Scientist: This site sets exposed backbone and small nonpolar side chains in loops beside charged helices, so a binder has to cover greasy surface while accommodating polar groups. The target is the Activator of Hsp90 ATPase homologue 1/2-like C-terminal domain-containing protein from Inquilinus, and the design is a 78-residue minibinder.

The target sequence is: MTAVSPVRASITVDVPPDRAFETFTGELGRWWPLAYTYAGAELDTAVIEPRAGGLWFERDRAGRETAWGEIRAWEPPSRLVLSFAVGADRQPEPEARASEVEIRFLPGGSGTRIELEHRDFERHGDGAGKLRDGMASPQGWALILADFARYLRG

The starting design is: DEEEEEEALEKLMEYIAWLLENRSLKNSEKALIEAIKRIKEIVKKHPSLLEKLKELVKEFSNEDNAEFFEEMLKEVEQ

In silico complex, binder last:
Amino acid sequence: MTAVSPVRASITVDVPPDRAFETFTGELGRWWPLAYTYAGAELDTAVIEPRAGGLWFERDRAGRETAWGEIRAWEPPSRLVLSFAVGADRQPEPEARASEVEIRFLPGGSGTRIELEHRDFERHGDGAGKLRDGMASPQGWALILADFARYLRG
Amino acid sequence: DEEEEEEALEKLMEYIAWLLENRSLKNSEKALIEAIKRIKEIVKKHPSLLEKLKELVKEFSNEDNAEFFEEMLKEVEQ
Repeated sequence: MTAVSPVRASITVDVPPDRAFETFTGELGRWWPLAYTYAGAELDTAVIEPRAGGLWFERDRAGRETAWGEIRAWEPPSRLVLSFAVGADRQPEPEARASEVEIRFLPGGSGTRIELEHRDFERHGDGAGKLRDGMASPQGWALILADFARYLRG
Repeated sequence: DEEEEEEALEKLMEYIAWLLENRSLKNSEKALIEAIKRIKEIVKKHPSLLEKLKELVKEFSNEDNAEFFEEMLKEVEQ
């Protein structure tokens, strides 16, 4: 078993934590980049169910739903923990192979510092390092969080 | 509505730019065709969004993808 280092990313947004949390979770399909969906151009929406034990998933224009993982912690307005059951080959995986994404919404000045940690990549098995490196790159979580910040501005 | 379709155009343009940087991925060419088809549908339904599409092309164009976006615009404008 080879350790794979976590990915950490952060942004600051000009809204309070409760609004950042509500927008992040309640409007996922409006801001999430298509490159990180199974449906791509055929995406209809994406959803985070607002409870521990719920799912986060996408729905395409034909109504098909594909799970991305589970909600492991639901602590509005400050903390969200998700499983990431998407493999290095961009295929859905069972929960047993899922890595974990923790997102904290911290007050800072009149806004919010959003801190993300994606960990446990080794659970994905083969290709875990490639997946980790992709998510650590400028096209990974940095792109995703920048899209969220742009959406919030309007 | 037009506002929602404008958001869709922005997301599709970002996606196309991403795909052009990741052409070695399986099915990337099919995804490009599908994204262009969606853009064409949006502009056909909302012709006023053609100007927004041109702005987005300028935003996402670089040395490596400019010819692709120029050809895409020609196809949309047909």

Colleague: All the structures and binding outcomes here come from computation, not measurement. The binder meets the site mainly through helix 1, with some help from helix 2. Mutations are always in the binder, and each variant builds on the best design so far.

Scientist: Lys11 in helix 1 hydrogen-bonds to the backbone of target Gly29 and Trp32 and rests against target Leu34. Arg38 in helix 2 contacts target Ala41 and the like-charged Arg61. Does lysine 11 to tyrosine, with arginine 38 to glutamate, make the binder less effective?

Colleague: Yes, far less, by prediction, and no reliable bound arrangement emerges. Losing the amine that bonds to the backbone may outweigh any relief of charge repulsion.

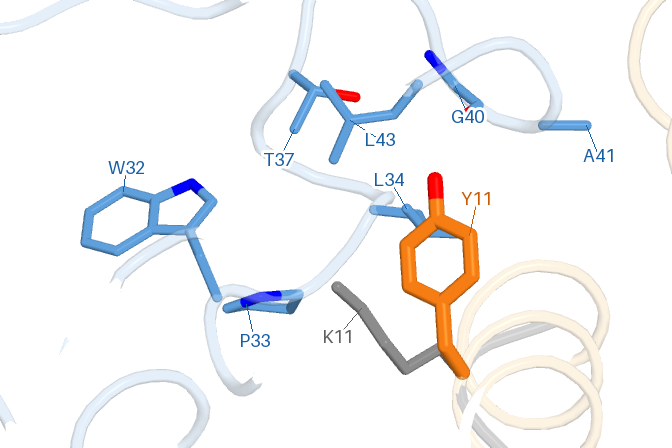
Lysine 11 to tyrosine, overlaid on the earlier pose near target Trp32 and Leu34, with the old side chain gray, the new one orange and target residues blue. The close-ups each come from a single predicted structure, whose polar contacts are dashed; only those that persist from model to model count as bonds in the text.

Scientist: In helix 1, Tyr15 covers target Leu34, Ala35 and Gly40, while Glu21 hydrogen-bonds to target Gln139. With tyrosine 15 to phenylalanine and glutamate 21 to alanine, does the binder hold on as well?

Colleague: Yes, about as well in the prediction, though neither mutation is kept. Phe15 covers the same residues, Ala21 only grazes target Gln139, and binder Trp18 loses that contact. The hydroxyl and the Glu21 bond seem dispensable.

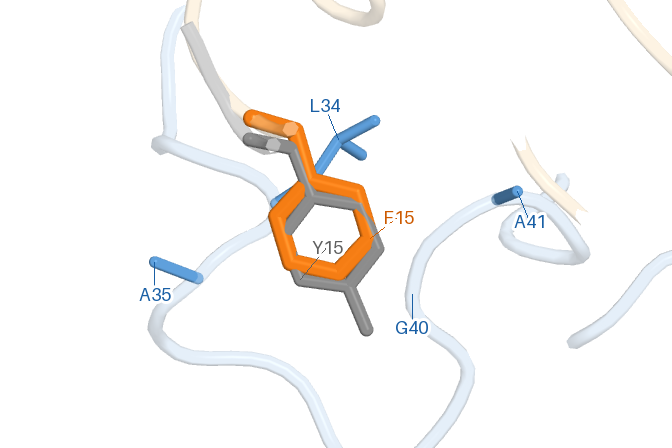
Tyrosine 15 to phenylalanine beside target Leu34, Ala35, Gly40 and Ala41.

Scientist: Returning to the residues that meet the target's backbone and Arg61, where does lysine 11 to arginine, with arginine 38 to valine, stand?

Colleague: Far behind the start in predicted binding. Arg11 keeps the backbone bonds and adds contact with target Arg30, but Val38 scarcely reaches the target and the binder shifts. Those bonds alone apparently aren't enough.

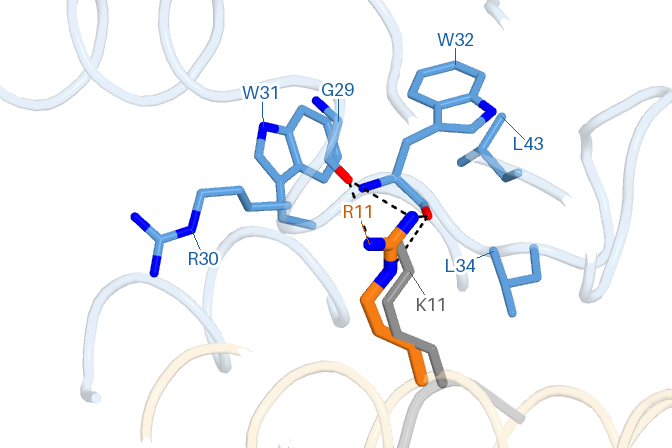
Lysine 11 to arginine near target Gly29, Arg30 and Trp32.

Scientist: In helix 1, Leu12 nestles against target Leu34 and Ala41, and Glu14 forms a salt bridge with target Arg150 near Asp147. Do leucine 12 to glycine and glutamate 14 to alanine weaken binding?

Colleague: Yes, greatly, as modelled, leaving the binder's placement uncertain. Glycine removes a nonpolar contact and may loosen the helix, which makes it the likelier cause.

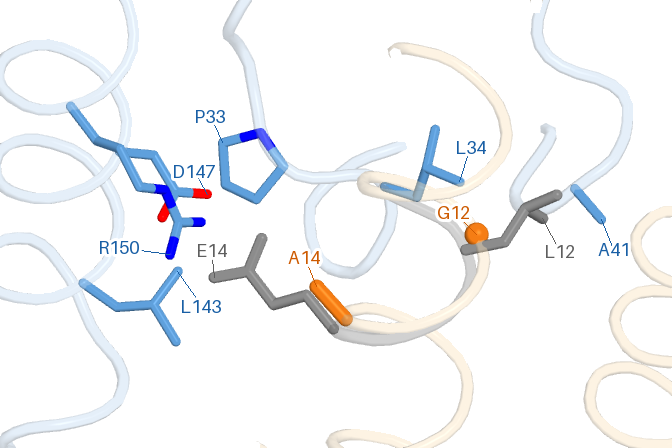
Leucine 12 to glycine and glutamate 14 to alanine, overlaid on the earlier pose near target Leu34, Ala41 and Arg150.

Scientist: Glu7 in helix 1 pairs with target Arg30, and the binder's own Ala35, in helix 2, brushes target Ala41. Does the hold survive glutamate 7 to aspartate with alanine 35 to isoleucine?

Colleague: No, it is predicted to be much weaker. Asp7 keeps the salt bridge, binder Glu10 gains one with target Arg150, and binder Glu21 loses its hydrogen bond. These contacts don't explain so large a drop.

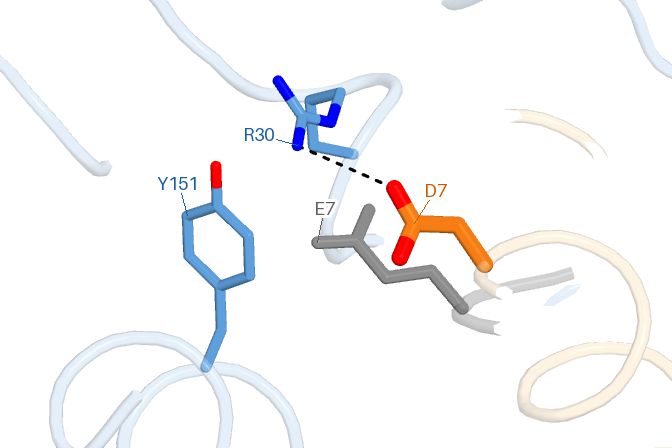
Glutamate 7 to aspartate near target Arg30 and Tyr151.

Scientist: Where does lysine 11 to aspartate, with arginine 38 to tyrosine, rank? That again replaces the partners of the target's backbone and Arg61.

Colleague: Far below the start in computed binding, with no trustworthy pose. Aspartate is short and cannot donate hydrogen bonds to backbone carbonyls, which probably contributes.

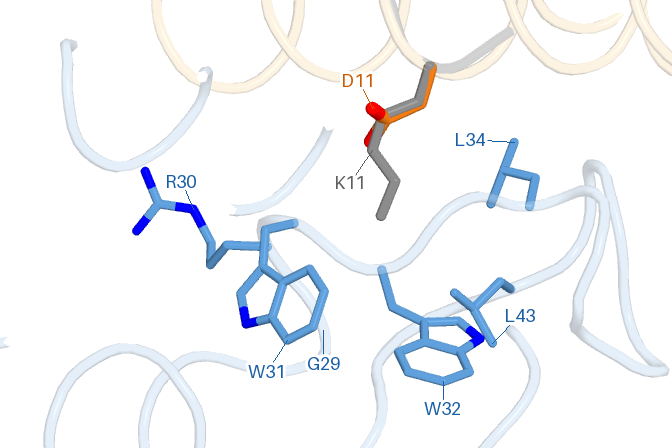
Lysine 11 to aspartate, overlaid on the earlier pose near target Gly29 and Trp32.

Scientist: Glu7 pairs with target Arg30, and Tyr15 lies over the target's Leu34 loop. Do glutamate 7 to tryptophan and tyrosine 15 to isoleucine impair binding?

Colleague: Yes, severely, the prediction says, and it settles on no clear complex. Branched isoleucine may cover the loop poorly, though the bulky tryptophan could also interfere.

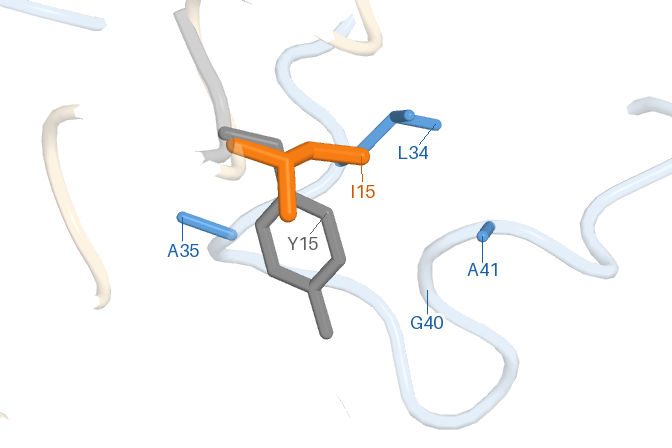
Tyrosine 15 to isoleucine, overlaid on the earlier pose near target Leu34, Ala35 and Gly40.

Scientist: Glu21 bonds to target Gln139, and Arg38 leans on target Ala41 and Arg61. Does the binder hold as well with glutamate 21 to leucine and arginine 38 to lysine?

Colleague: Yes, the expected hold is similar, so the starting design stays. Leu21 makes no lasting contact, Lys38 merely sits near target Arg61, and binder Glu14 loses its salt bridge. None of the lost contacts looks essential.

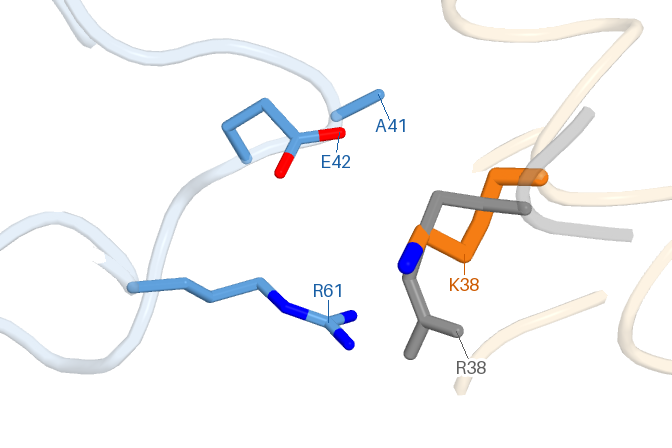
Arginine 38 to lysine near target Ala41, Glu42 and Arg61.

Scientist: Trp18 in helix 1 touches target Ala35 and Gln139, and Glu34 in helix 2 skims target Ala41. Where does tryptophan 18 to phenylalanine, with glutamate 34 to alanine, stand?

Colleague: Ahead in predicted binding, making it the best design so far. Both positions keep their partners, so the contacts don't explain the gain. A smaller ring may fit more easily, or alanine may steady helix 2. Both mutations carry forward.

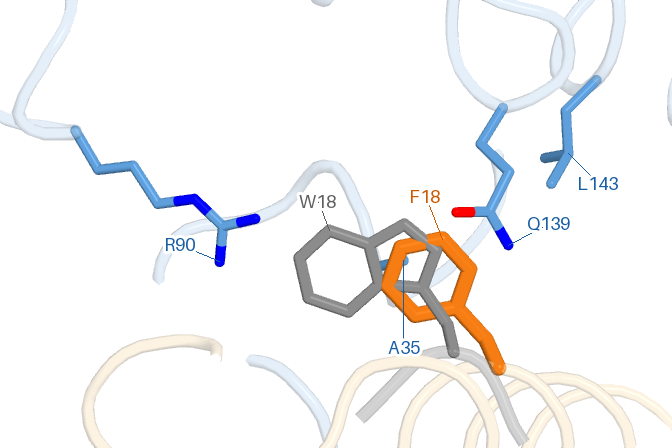
Tryptophan 18 to phenylalanine near target Ala35, Gln139 and Leu143.

Scientist: Phe18 now meets target Ala35 and Gln139, and Arg38 meets target Arg61. Do phenylalanine 18 to glutamine and arginine 38 to isoleucine make the binder less effective?

Colleague: Yes, the computed loss is large. Gln18 contacts target Leu143 instead, and Ile38 target Ala41. Binder Leu12 leaves target Leu34, and binder Asn22 loses a hydrogen bond to target Gln139. The ring may help seat helix 1, though either mutation could be responsible.

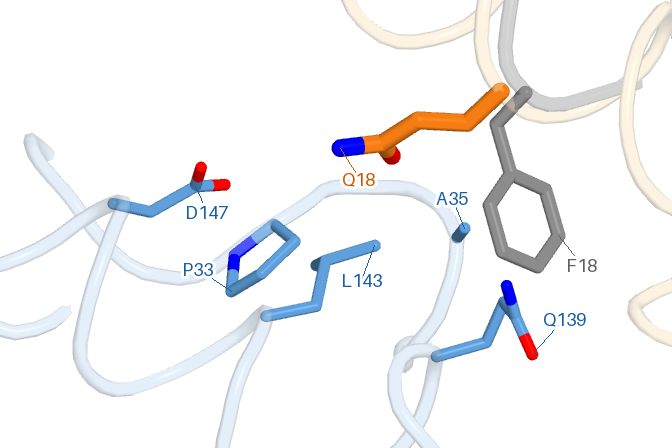
Phenylalanine 18 to glutamine near target Ala35, Gln139 and Leu143.

Scientist: Glu7 still pairs with target Arg30, and Tyr15 now also reaches target Ala41. Is the hold preserved with glutamate 7 to aspartate and tyrosine 15 to threonine?

Colleague: No, modelled binding falls sharply, without a dependable pose. Threonine is probably too small to replace the ring, although Asp7 appears in an earlier poor variant too.

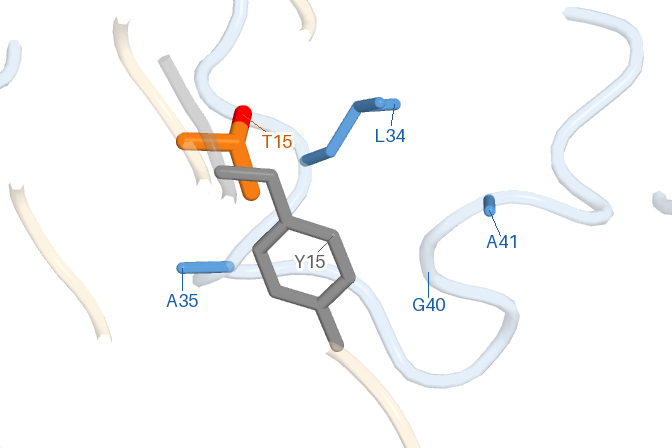
Tyrosine 15 to threonine near target Leu34, Ala35, Gly40 and Ala41.

Scientist: Lys11 bonds to the target's backbone and touches its Arg30 and Leu34. Asn22, in the loop after helix 1, bonds to target Gln139. How does lysine 11 to tryptophan, with asparagine 22 to alanine, compare?

Colleague: It is predicted to trail the best design so far badly, with no convincing placement. Tryptophan probably cannot fit where the slender lysine does, and alanine cannot make asparagine's side-chain bonds.

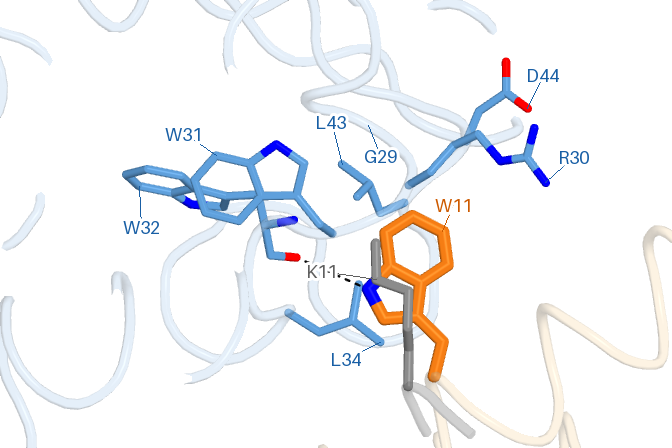
Lysine 11 to tryptophan near target Gly29, Trp32 and Leu34.

Scientist: Glu21 only brushes target Gln139 in this design, while Lys11 has its backbone bonds. Do lysine 11 to isoleucine and glutamate 21 to isoleucine weaken binding?

Colleague: Yes, by a wide predicted margin. Ile11 touches target Leu34 but makes no backbone bonds, and Ile21 still brushes target Gln139. Since position 21 tolerates other replacements, losing lysine is the likely cause.

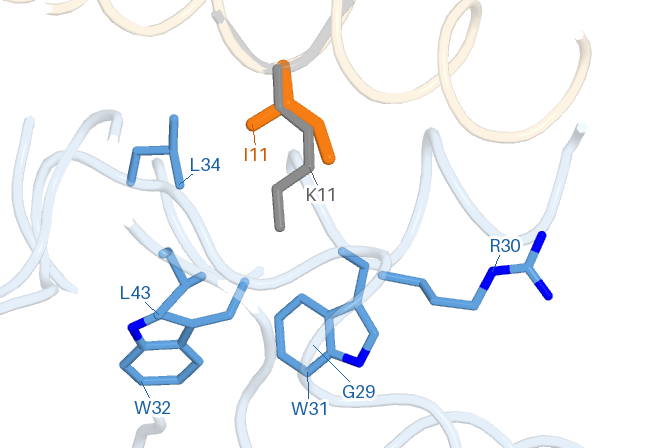
Lysine 11 to isoleucine near target Gly29, Trp32 and Leu34.

Scientist: Glu7 and Glu14 pair with target Arg30 and Arg150, respectively. Does the binder hold as well after glutamate 7 to arginine and glutamate 14 to lysine?

Colleague: Yes, about equally in the model, and neither is retained. Arg7 lies against target Arg30 and Tyr151, Lys14 pairs with target Asp147, and binder Glu4 picks up target Arg30. The new pairings may offset the lost ones.

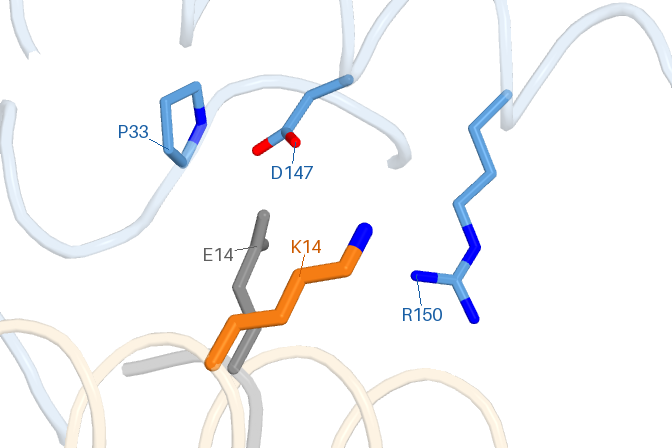
Glutamate 14 to lysine near target Asp147 and Arg150.

Scientist: Where does glutamate 7 to glutamine, with tyrosine 15 to glutamine, stand? That replaces target Arg30's partner and the ring over the loop.

Colleague: Far behind in expected binding. Gln7 has no stable contact, Gln15 reaches only target Leu34 and Gly40, and binder Arg38 no longer rests on target Arg61. Reduced coverage of the loop is a plausible cause.

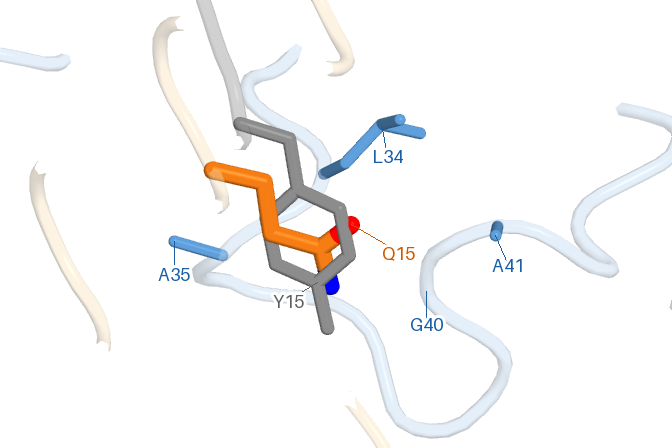
Tyrosine 15 to glutamine near target Leu34 and Gly40.

Scientist: Lys58 in helix 3 and Gln78 at the binder's end have no persistent target contacts. Do lysine 58 to glutamate and glutamine 78 to serine reduce binding?

Colleague: No, predicted binding is about the same, presumably because both remain off the interface. Neither carries forward.

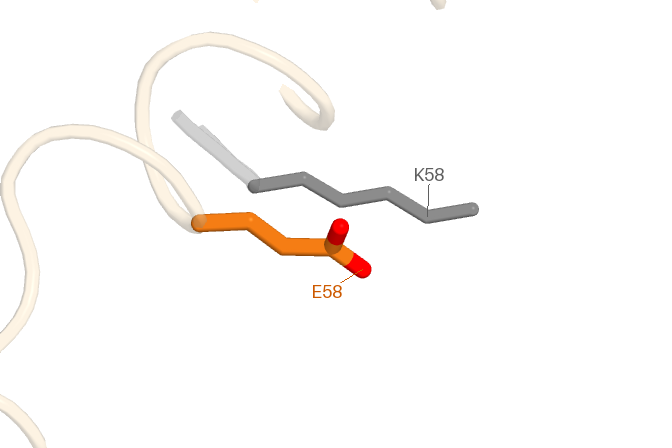
Lysine 58 to glutamate, with no target residue close enough to draw.

Scientist: Glu14 pairs with target Arg150, and Tyr15 covers the loop. Does the hold last through glutamate 14 to leucine and tyrosine 15 to phenylalanine?

Colleague: Yes, it is computed to be comparable, leaving the best design so far unchanged. Phe15 keeps the loop contacts, and Leu14 rests on target Arg150, which now pairs with binder Glu10 and Glu59, perhaps in compensation.

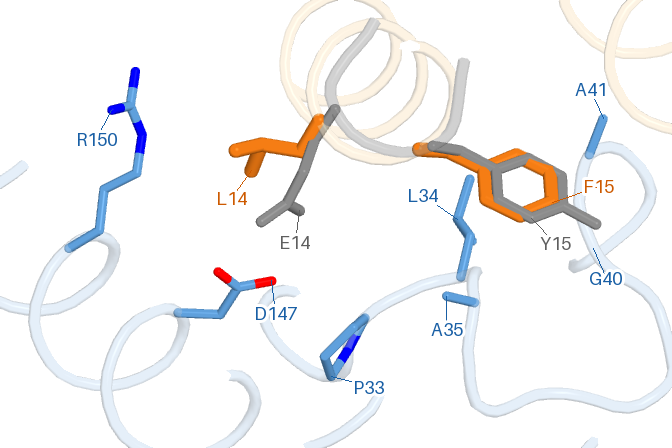
Glutamate 14 to leucine and tyrosine 15 to phenylalanine near target Leu34, Ala35 and Arg150.

Scientist: Besides pairing with target Arg150, Glu14 sits near the like-charged target Asp147. Ala66 in helix 4 has no regular target partner. Where does glutamate 14 to arginine, with alanine 66 to lysine, stand?

Colleague: Ahead by prediction, so both join the best design so far. Arg14 lies against target Arg150 despite their shared charge, binder Arg38 regains target Ala41, and Lys66 stays off the interface. Packing and less repulsion from target Asp147 may help, but neither mutation is tested alone.

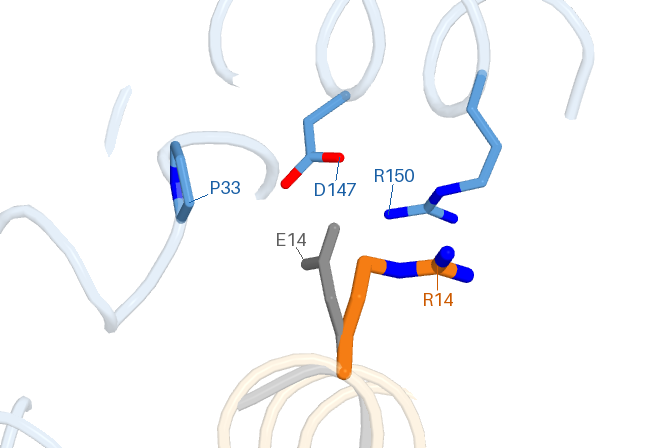
Glutamate 14 to arginine near target Pro33, Asp147 and Arg150.

Scientist: Arg14 rests on target Arg150, and Phe18 now touches target Ala35, Gln139 and Leu143. Do arginine 14 to glutamate and phenylalanine 18 to isoleucine make the binder less effective?

Colleague: Yes, it is predicted to bind less well, so neither stays. Glu14 recovers its salt bridge but again neighbours target Asp147. Ile18 misses target Gln139, and binder Glu7 loses its packing against target Arg30. Renewed repulsion and reduced coverage could both contribute.

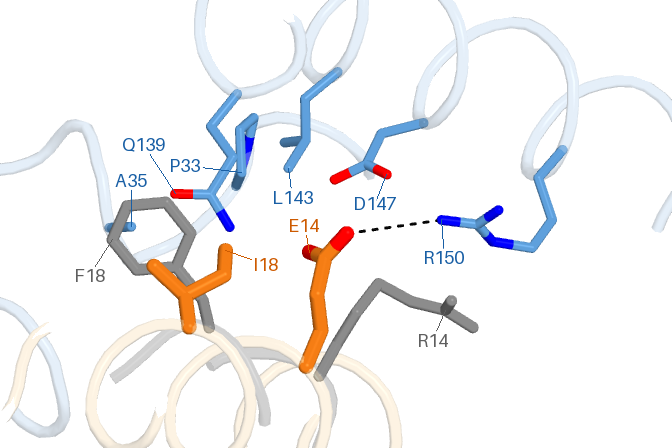
Arginine 14 to glutamate and phenylalanine 18 to isoleucine near target Ala35, Leu143, Asp147 and Arg150.

Scientist: Which design is best overall?

Colleague: The one combining tryptophan 18 to phenylalanine, glutamate 34 to alanine, glutamate 14 to arginine and alanine 66 to lysine. Its predicted binding is far better than the start's, and its interface is modelled with confidence.

Its sequence is: DEEEEEEALEKLMRYIAFLLENRSLKNSEKALIAAIKRIKEIVKKHPSLLEKLKELVKEFSNEDNKEFFEEMLKEVEQ

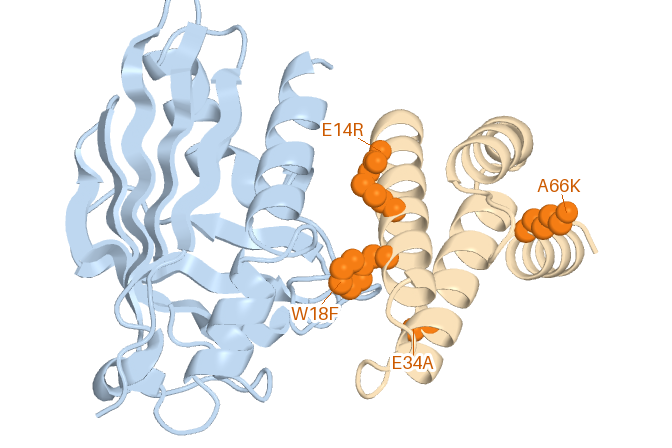
The final complex, with the target pale blue, the binder pale orange and side chains that differ from the start as orange spheres.

Scientist: So what does this target want from a binder?

Colleague: The mutations come in pairs, so individual roles are inferred. The predictions favor a helix with lysine at 11 bonding to the backbone of target Gly29 and Trp32, leucine at 12 against target Leu34 and Ala41, and tyrosine or phenylalanine at 15 across that loop. They also favor phenylalanine at 18 against target Ala35, Gln139 and Leu143, alongside alanine at 34, and arginine at 14, alongside lysine at 66. Arginine or lysine suits position 38, while the bonds made by binder Glu7 and Glu21 appear replaceable.

They argue against replacing binder Lys11, putting glycine at 12, or trading the rings at 15 and 18 for branched or polar nonaromatic side chains. Backbone hydrogen bonds and close nonpolar coverage seem to matter more here than any single salt bridge.